Engineer: The target is acylphosphatase from Niabella.

Target sequence: MITTQITIKGSTIRHMLQKSLQQKAEELEITGTMKVDKDHSITLVATGNKDDLERYIAWCAAAATEHGVAVTETRNLGFKAFYNFSLT

Starting minibinder sequence: SSEEEDFLEFFEDPEELINQLKINIAQMEALLKSGKVKSEEGKRGGRKILRFYRNLIRKLKKREIPPSKAEELNEEFLKLVREYRRATQ

Folding the sequences together gives this model.
């Protein structure tokens, strides 16, 4: 199990992308948090096994592109122990 | 030491992790107390997660987790989360 911070930025980040990010996380058994910042960027802290997290990151990049925005950063973090995936 | 370096590589910032674990404990305790977790299996799963968090805090404070146990720690927690989520869906 590994943890990655994923940052998504763009001029407009729609509610449907946010909903899809949470639904996919639950599908792949990803735990962690999603935060929508004041500049409308999304910061995800995502934890899962290596294969599922790699799939989630790739899916996030594709989904962001489909919504006209982009994943601008992925950064590995130390161990985290989330029991759910929640909006903060 | 090499063992100290490996520990910090895996945990990065143990004090920050301890603080986050305390927050997770408070959230799970409140959830169980609220009555929203209705099944006995869900309540048992929640208590197992609390025990894991408390044990992890104790071990982090004493630096008792060898780096060779990191993968076991990850797999143990993932199993507990899977049990809990299945019991509370």
């Amino acid at each position: 199990m590994i943890t990655t911070q994923i940052t998504i930025k763009g001029s407009t980040i729609r509610h449907m992308l946010q909903k899809s990010l949470q639904q996919k996380a639950e599908e792949l058994e990803i735990t962690g948090t999603m935060k929508v910042d004041k500049d409308h960027s999304i910061t995800l802290v995502a934890t899962g096994n290596k294969d599922d997290l790699e799939r989630y990151i790739a899916w996030c990049a594709a989904a962001a592109t489909e919504h006209g925005v982009a994943v601008t950063e992925t950064r590995n973090l130390g161990f985290k122990a989330f029991y759910n995936f929640s909006l903060t | 030491s090499s063992e100290e370096e490996d520990f910090l590589e895996f945990f990065e910032d143990p004090e920050e992790l301890i603080n986050q674990l305390k927050i997770n404990i408070a959230q799970m305790e409140a959830l169980l107390k609220s009555g929203k977790v209705k099944s006995e299996e869900g309540k048992r799963g929640g208590r197992k997660i609390l025990r894991f968090y408390r044990n992890l805090i104790r071990k982090l404070k004493k630096r008792e987790i060898p780096p060779s146990k990191a993968e076991e720690l990850n797999e143990e927690f993932l199993k507990l989360v899977r049990e809990y989520r299945r019991a509370t869906q």

Analyst: All structures here are modeled, so every effect on binding is a prediction rather than a measurement.

Engineer: What are D6E and Q27R in the binder likely to do to binding?

Analyst: Likely enhance it, so both carry forward. Position 6 has no steady target contact in either form, and position 27 only grazes target Y83. Elsewhere, binder F77 gains packing against target F79, and binder R86 forms a salt bridge with target E29. Any benefit seems indirect, and neither change can be credited alone.

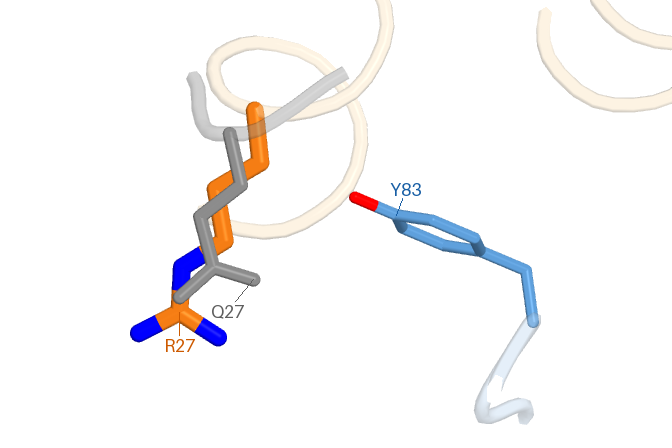
Q27R near target Y83, with the old side chain gray, the new one orange and target residues blue. These views use one predicted model apiece and draw its polar contacts as dashes; the text follows the consensus of the predictions, so the two can differ.

Engineer: Tighter or looser binding after Y53F?

Analyst: Much looser, by prediction, so it is dropped. Binder Y53, in helix 3, hydrogen-bonds to the backbone of target A81 and rests against target A81 and Y83. Phenylalanine keeps the ring but lacks the hydroxyl, and no reliable binding arrangement emerges. That suggests the hydrogen bond matters in this sequence.

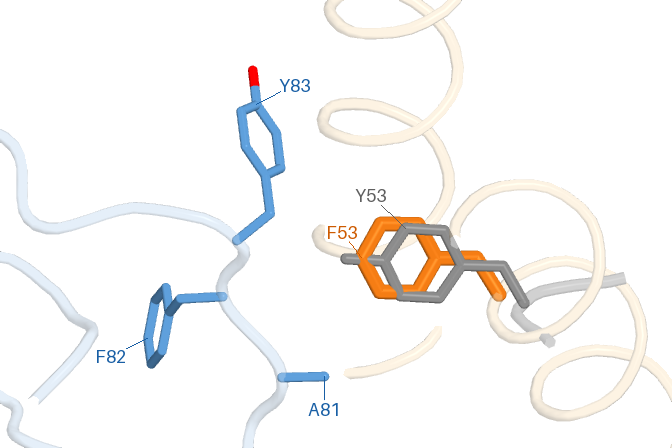
Y53F beside target A81, F82 and Y83.

Engineer: Do L17F, L31F and F77R make the binder–target association less stable?

Analyst: Yes, far less stable in the model, and none is kept. Binder F77, in helix 4, covered target F79, A81 and F82. With arginine there, the binder sits differently, hydrogen-bonding to the backbone of target F82 and Y83. Binder F17 meets target A81 through Y83, while position 31 still makes no steady contact. A charge may suit this nonpolar patch poorly, though its effect isn't isolated.

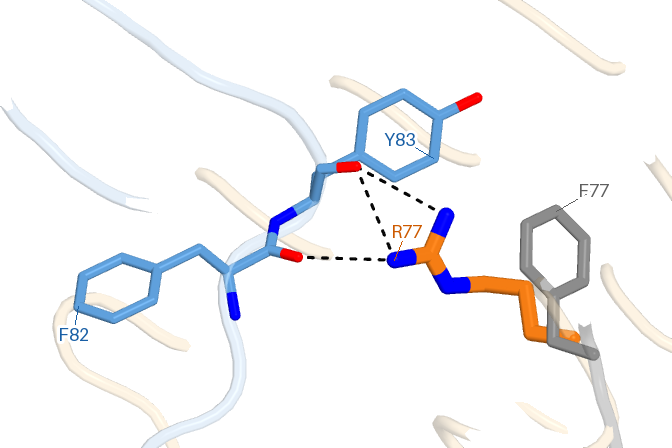
F77R with target F82 and Y83, the old binder overlaid on the variant's pose.

Engineer: How is N74V likely to affect binding?

Analyst: It likely enhances it, giving the best design so far. Both side chains at this helix 4 position lie against target I2 and F79, while binder F52 loses its contact with target F79. Valine may suit those nonpolar neighbors, but the contacts don't clearly explain the gain.

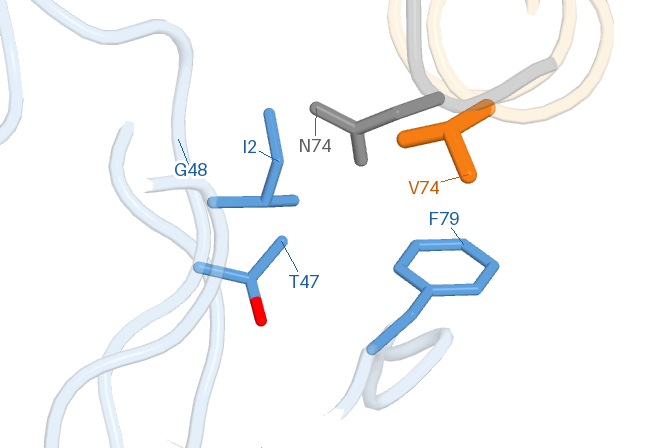
N74V among target I2, T47, G48 and F79.

Engineer: Tighter or looser after L17H with V74N?

Analyst: Tighter, as predicted, so H17 stays and position 74 returns to asparagine. In helix 2, binder L17 only brushed target F79, whereas histidine hydrogen-bonds to the backbone of target L77 and leans on target K80. Binder N74 keeps valine's packing and bonds to the backbone of target G48.

Salt bridges also form from binder E12 to target R75 and from binder E16 to target K80, although binder F10 and E12 lose hydrogen bonds to the target backbone. Since asparagine fared worse than valine earlier, histidine plausibly drives the gain, alone or in partnership with it.

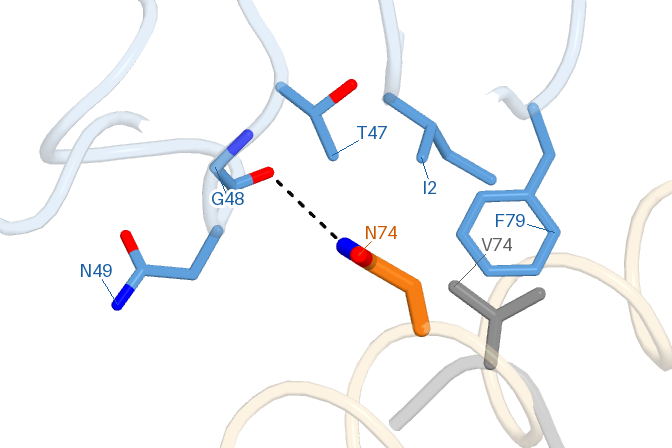
V74N among target I2, T47, G48, N49 and F79.

Engineer: Do E16G, N24L and I49F destabilize the association?

Analyst: Yes, the prediction is much worse, with no dependable placement of the binder, so we keep none. Binder E16 paired with target K80, binder N24 bonded to the backbone of target A81, and binder I49 touched target Y83. Glycine and leucine cannot make those polar interactions, and glycine may also loosen helix 2. Any of the changes could contribute.

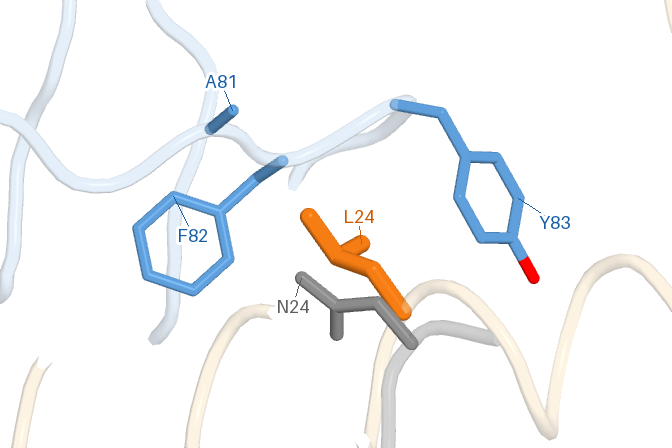
N24L overlaid on the earlier pose, with target A81, F82 and Y83.

Engineer: What's L73W likely to do to binding?

Analyst: Likely diminish it greatly, so leucine stays. Binder L73, in helix 4, sits against target F79, and the tryptophan design has no convincing fit. Both residues are hydrophobic, so the larger ring may simply lack room.

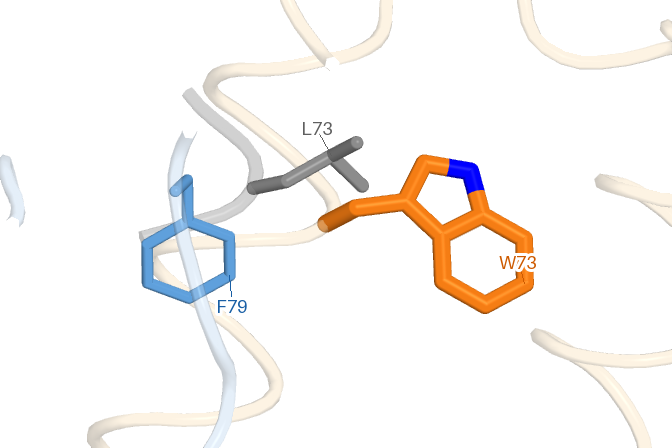
L73W next to target F79.

Engineer: Is binding tighter or looser with F10Y, E16H and F52Y?

Analyst: It is expected to be far looser, and the design is set aside. Binder F10 contacted target G78, binder F52 contacted target F79, and binder E16 paired with target K80. No trustworthy complex emerges afterward. Losing the negative charge or burying new hydroxyls could be costly, but these can't be separated.

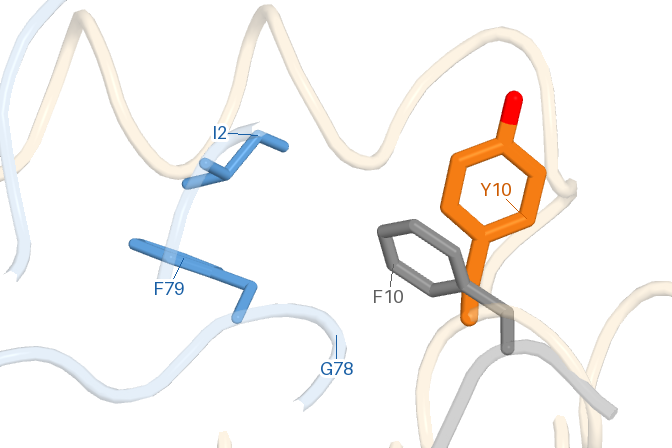
F10Y overlaid on the earlier pose, with target I2, G78 and F79.

Engineer: Does E12Q make the association less stable?

Analyst: Yes, the modeled association is less stable, so glutamate stays. This binder loop residue formed a salt bridge with target R75. Glutamine instead hydrogen-bonds to that arginine and to the backbone of target N76. Added contacts from binder H17 and N24 don't compensate, which suggests the charge itself is valuable.

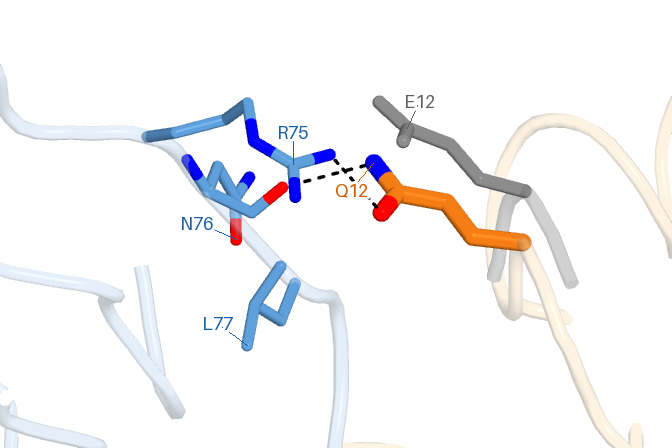
E12Q with target R75, N76 and L77.

Engineer: What should I expect from N24L, L56M and F77M?

Analyst: Likely much weaker binding, so none carries forward. Binder N24 bonded to the backbone of target A81, binder L56 met target F79, and binder F77 covered target A81 through Y83. The new design can't be placed with confidence. N24L also appeared in an earlier poor design, making it a suspect, but neither design isolates it.

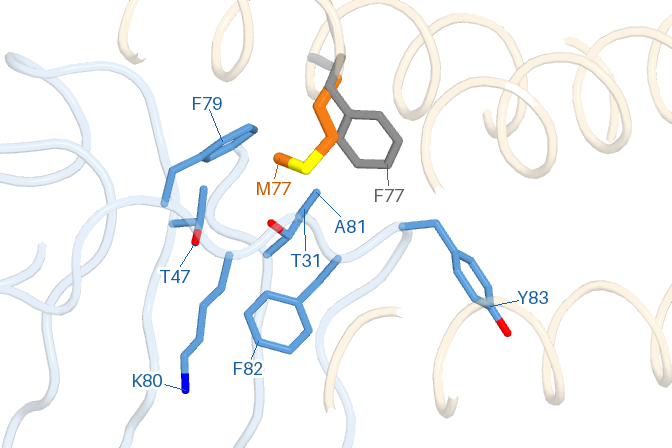
F77M overlaid on the earlier pose, with target T31, T47 and F79 through Y83.

Engineer: Tighter or looser after E71W?

Analyst: Far looser in the prediction, so we retain E71. This helix 4 glutamate touches target I2, and tryptophan reaches both target M1 and I2, while binder N24 gains contact with target Y83. These contacts don't explain the drop.

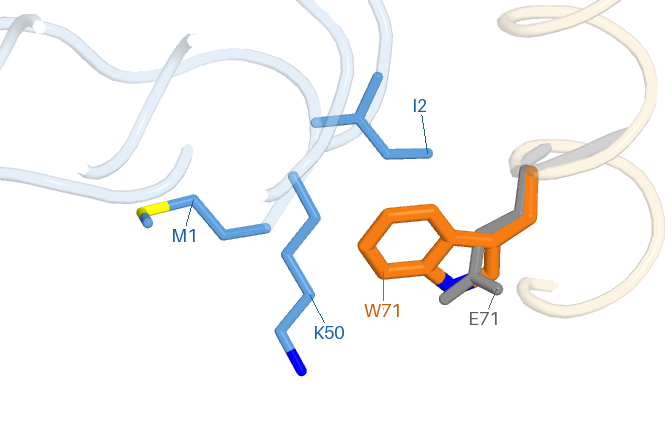
E71W near target M1, I2 and K50.

Engineer: Is the association less stable with F77Q and V81R?

Analyst: Yes, its computed stability falls sharply, and both are dropped. Binder F77 lay across target A81 through Y83, and binder V81 against target Y83. Now the binder shifts, with glutamine bonding to the backbone of target F82 and arginine pairing with target E29. The polar contacts apparently don't replace the nonpolar packing of helix 4.

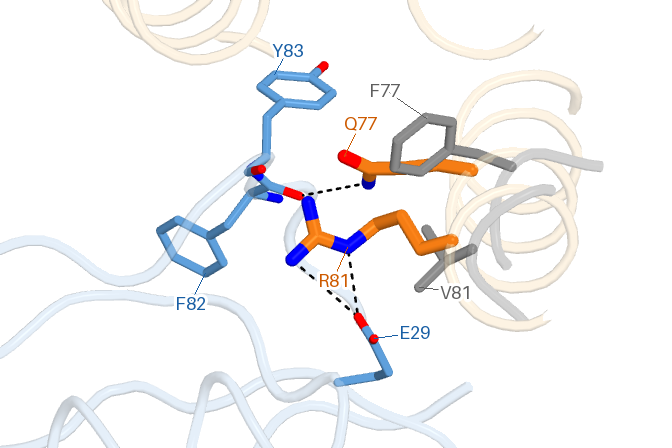
F77Q and V81R with target E29, F82 and Y83, the old binder overlaid on the variant's pose.

Engineer: What are A70I and E71P likely to do to binding?

Analyst: Likely diminish it, leaving the best design so far unchanged. Isoleucine presses against target I2 and F79, which alanine hardly reached, and proline keeps the contact with target I2. Proline lacks a backbone amide hydrogen and may disturb helix 4, though isoleucine's bulk could also be responsible.

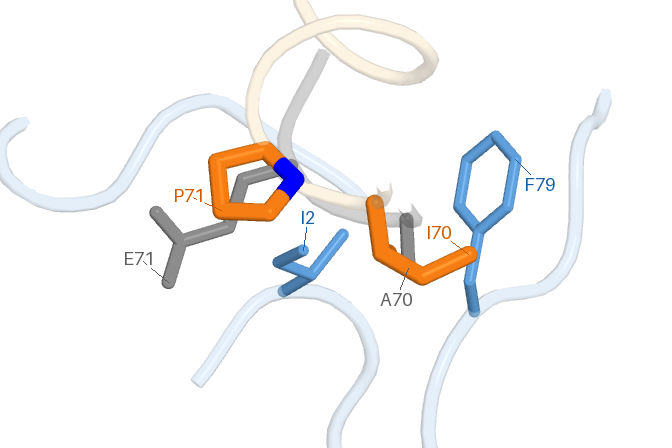
A70I and E71P beside target I2 and F79.

Engineer: Tighter or looser with E16W and F77M?

Analyst: Predicted to be much looser, so neither is adopted. Binder E16 paired with target K80, and binder F77 spanned target A81 through Y83, whereas the new design finds no reliable position. Every design replacing E16 has fared badly, pointing to the salt bridge, although other changes always came along.

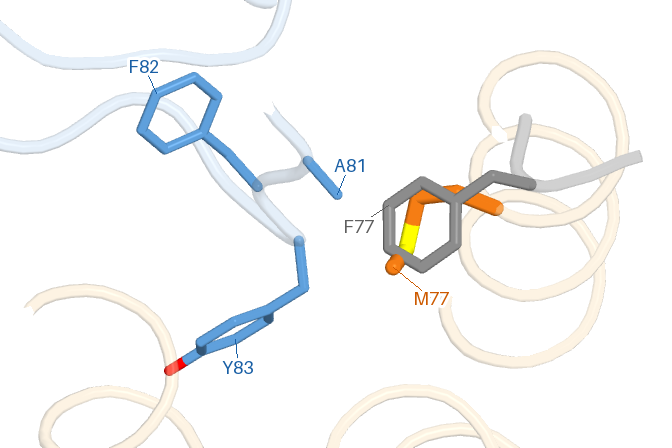
F77M beside target A81, F82 and Y83.

Engineer: Do F10Q, Y53F and F77M make the association less stable?

Analyst: No, it is predicted to become more stable, and all three are kept. In helix 1, binder F10 rested on target G78, while Q10 makes a backbone-to-backbone hydrogen bond with target F79. Binder F53 gives up tyrosine's bonds to the backbone of target A81 and Y83 but lies against target A81, F82 and Y83. Binder M77 still contacts target A81 and Y83.

Binder E12 also gains hydrogen bonds from its backbone to target L77 and K80, while binder N24 loses its bond to target A81 and binder L56 leaves target F79. Y53F was very unfavorable alone, so its effect depends on its companions. Perhaps the new backbone pairing and flexible methionine make the hydroxyl dispensable.

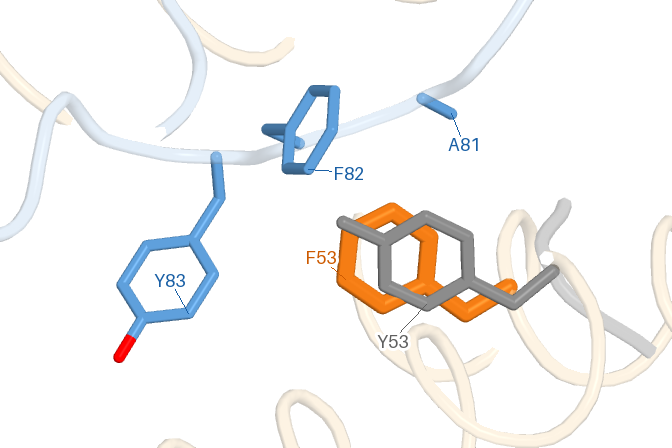
Y53F with target A81, F82 and Y83.

Engineer: How are F53P and R82H likely to affect binding?

Analyst: They likely diminish it greatly, and neither is kept. Binder F53 covered target A81 through Y83, and binder R82 formed a salt bridge with target E29. No credible complex remains. Proline removes the ring and may break helix 3, while the shorter, mostly neutral histidine probably can't maintain the bridge.

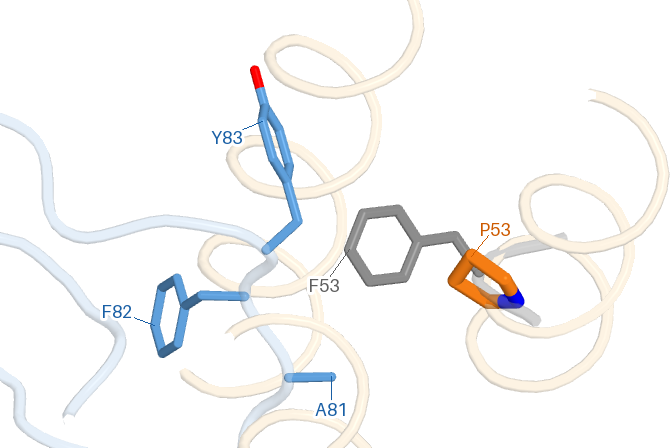
F53P overlaid on the earlier pose, with target A81, F82 and Y83.

Engineer: Which design is best overall?

Analyst: The one carrying D6E, F10Q, L17H, Q27R, Y53F and F77M. Its predicted binding is far better than the starting design's, and its interface is modeled with confidence.

Final sequence: SSEEEEFLEQFEDPEEHINQLKINIARMEALLKSGKVKSEEGKRGGRKILRFFRNLIRKLKKREIPPSKAEELNEEMLKLVREYRRATQ

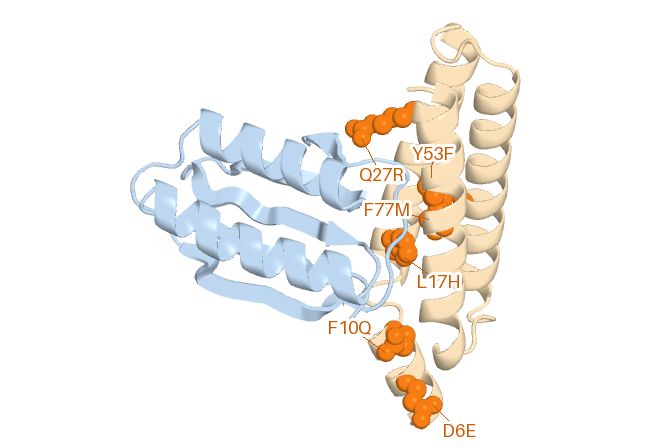
The final complex, with the target pale blue, the binder pale orange and side chains that differ from the start as orange spheres.

Engineer: What does this target want from a binder?

Analyst: The predictions favor fitted, mostly nonpolar packing over target F79, A81, F82 and Y83. The binder supplies it with rings at F11 and F53, and with L21, M28, I49, L73, M77 and V81.

Around that patch, they favor complementary charges: acidic binder E12 and E16 facing target R75 and K80, and basic binder R82 facing target E29. They also favor hydrogen bonds to the target's backbone, from the main chain of binder Q10 and E12 and from polar binder H17 and N74.

They disfavor tryptophan at binder positions 71 and 73 and losing the charge at 12. With less certainty, because the changes came in groups, they disfavor helix prolines, replacing binder E16, leucine at 24, and strongly polar side chains at 77 and 81. Removing the hydroxyl at binder position 53 is favored only alongside the changes at 10 and 77.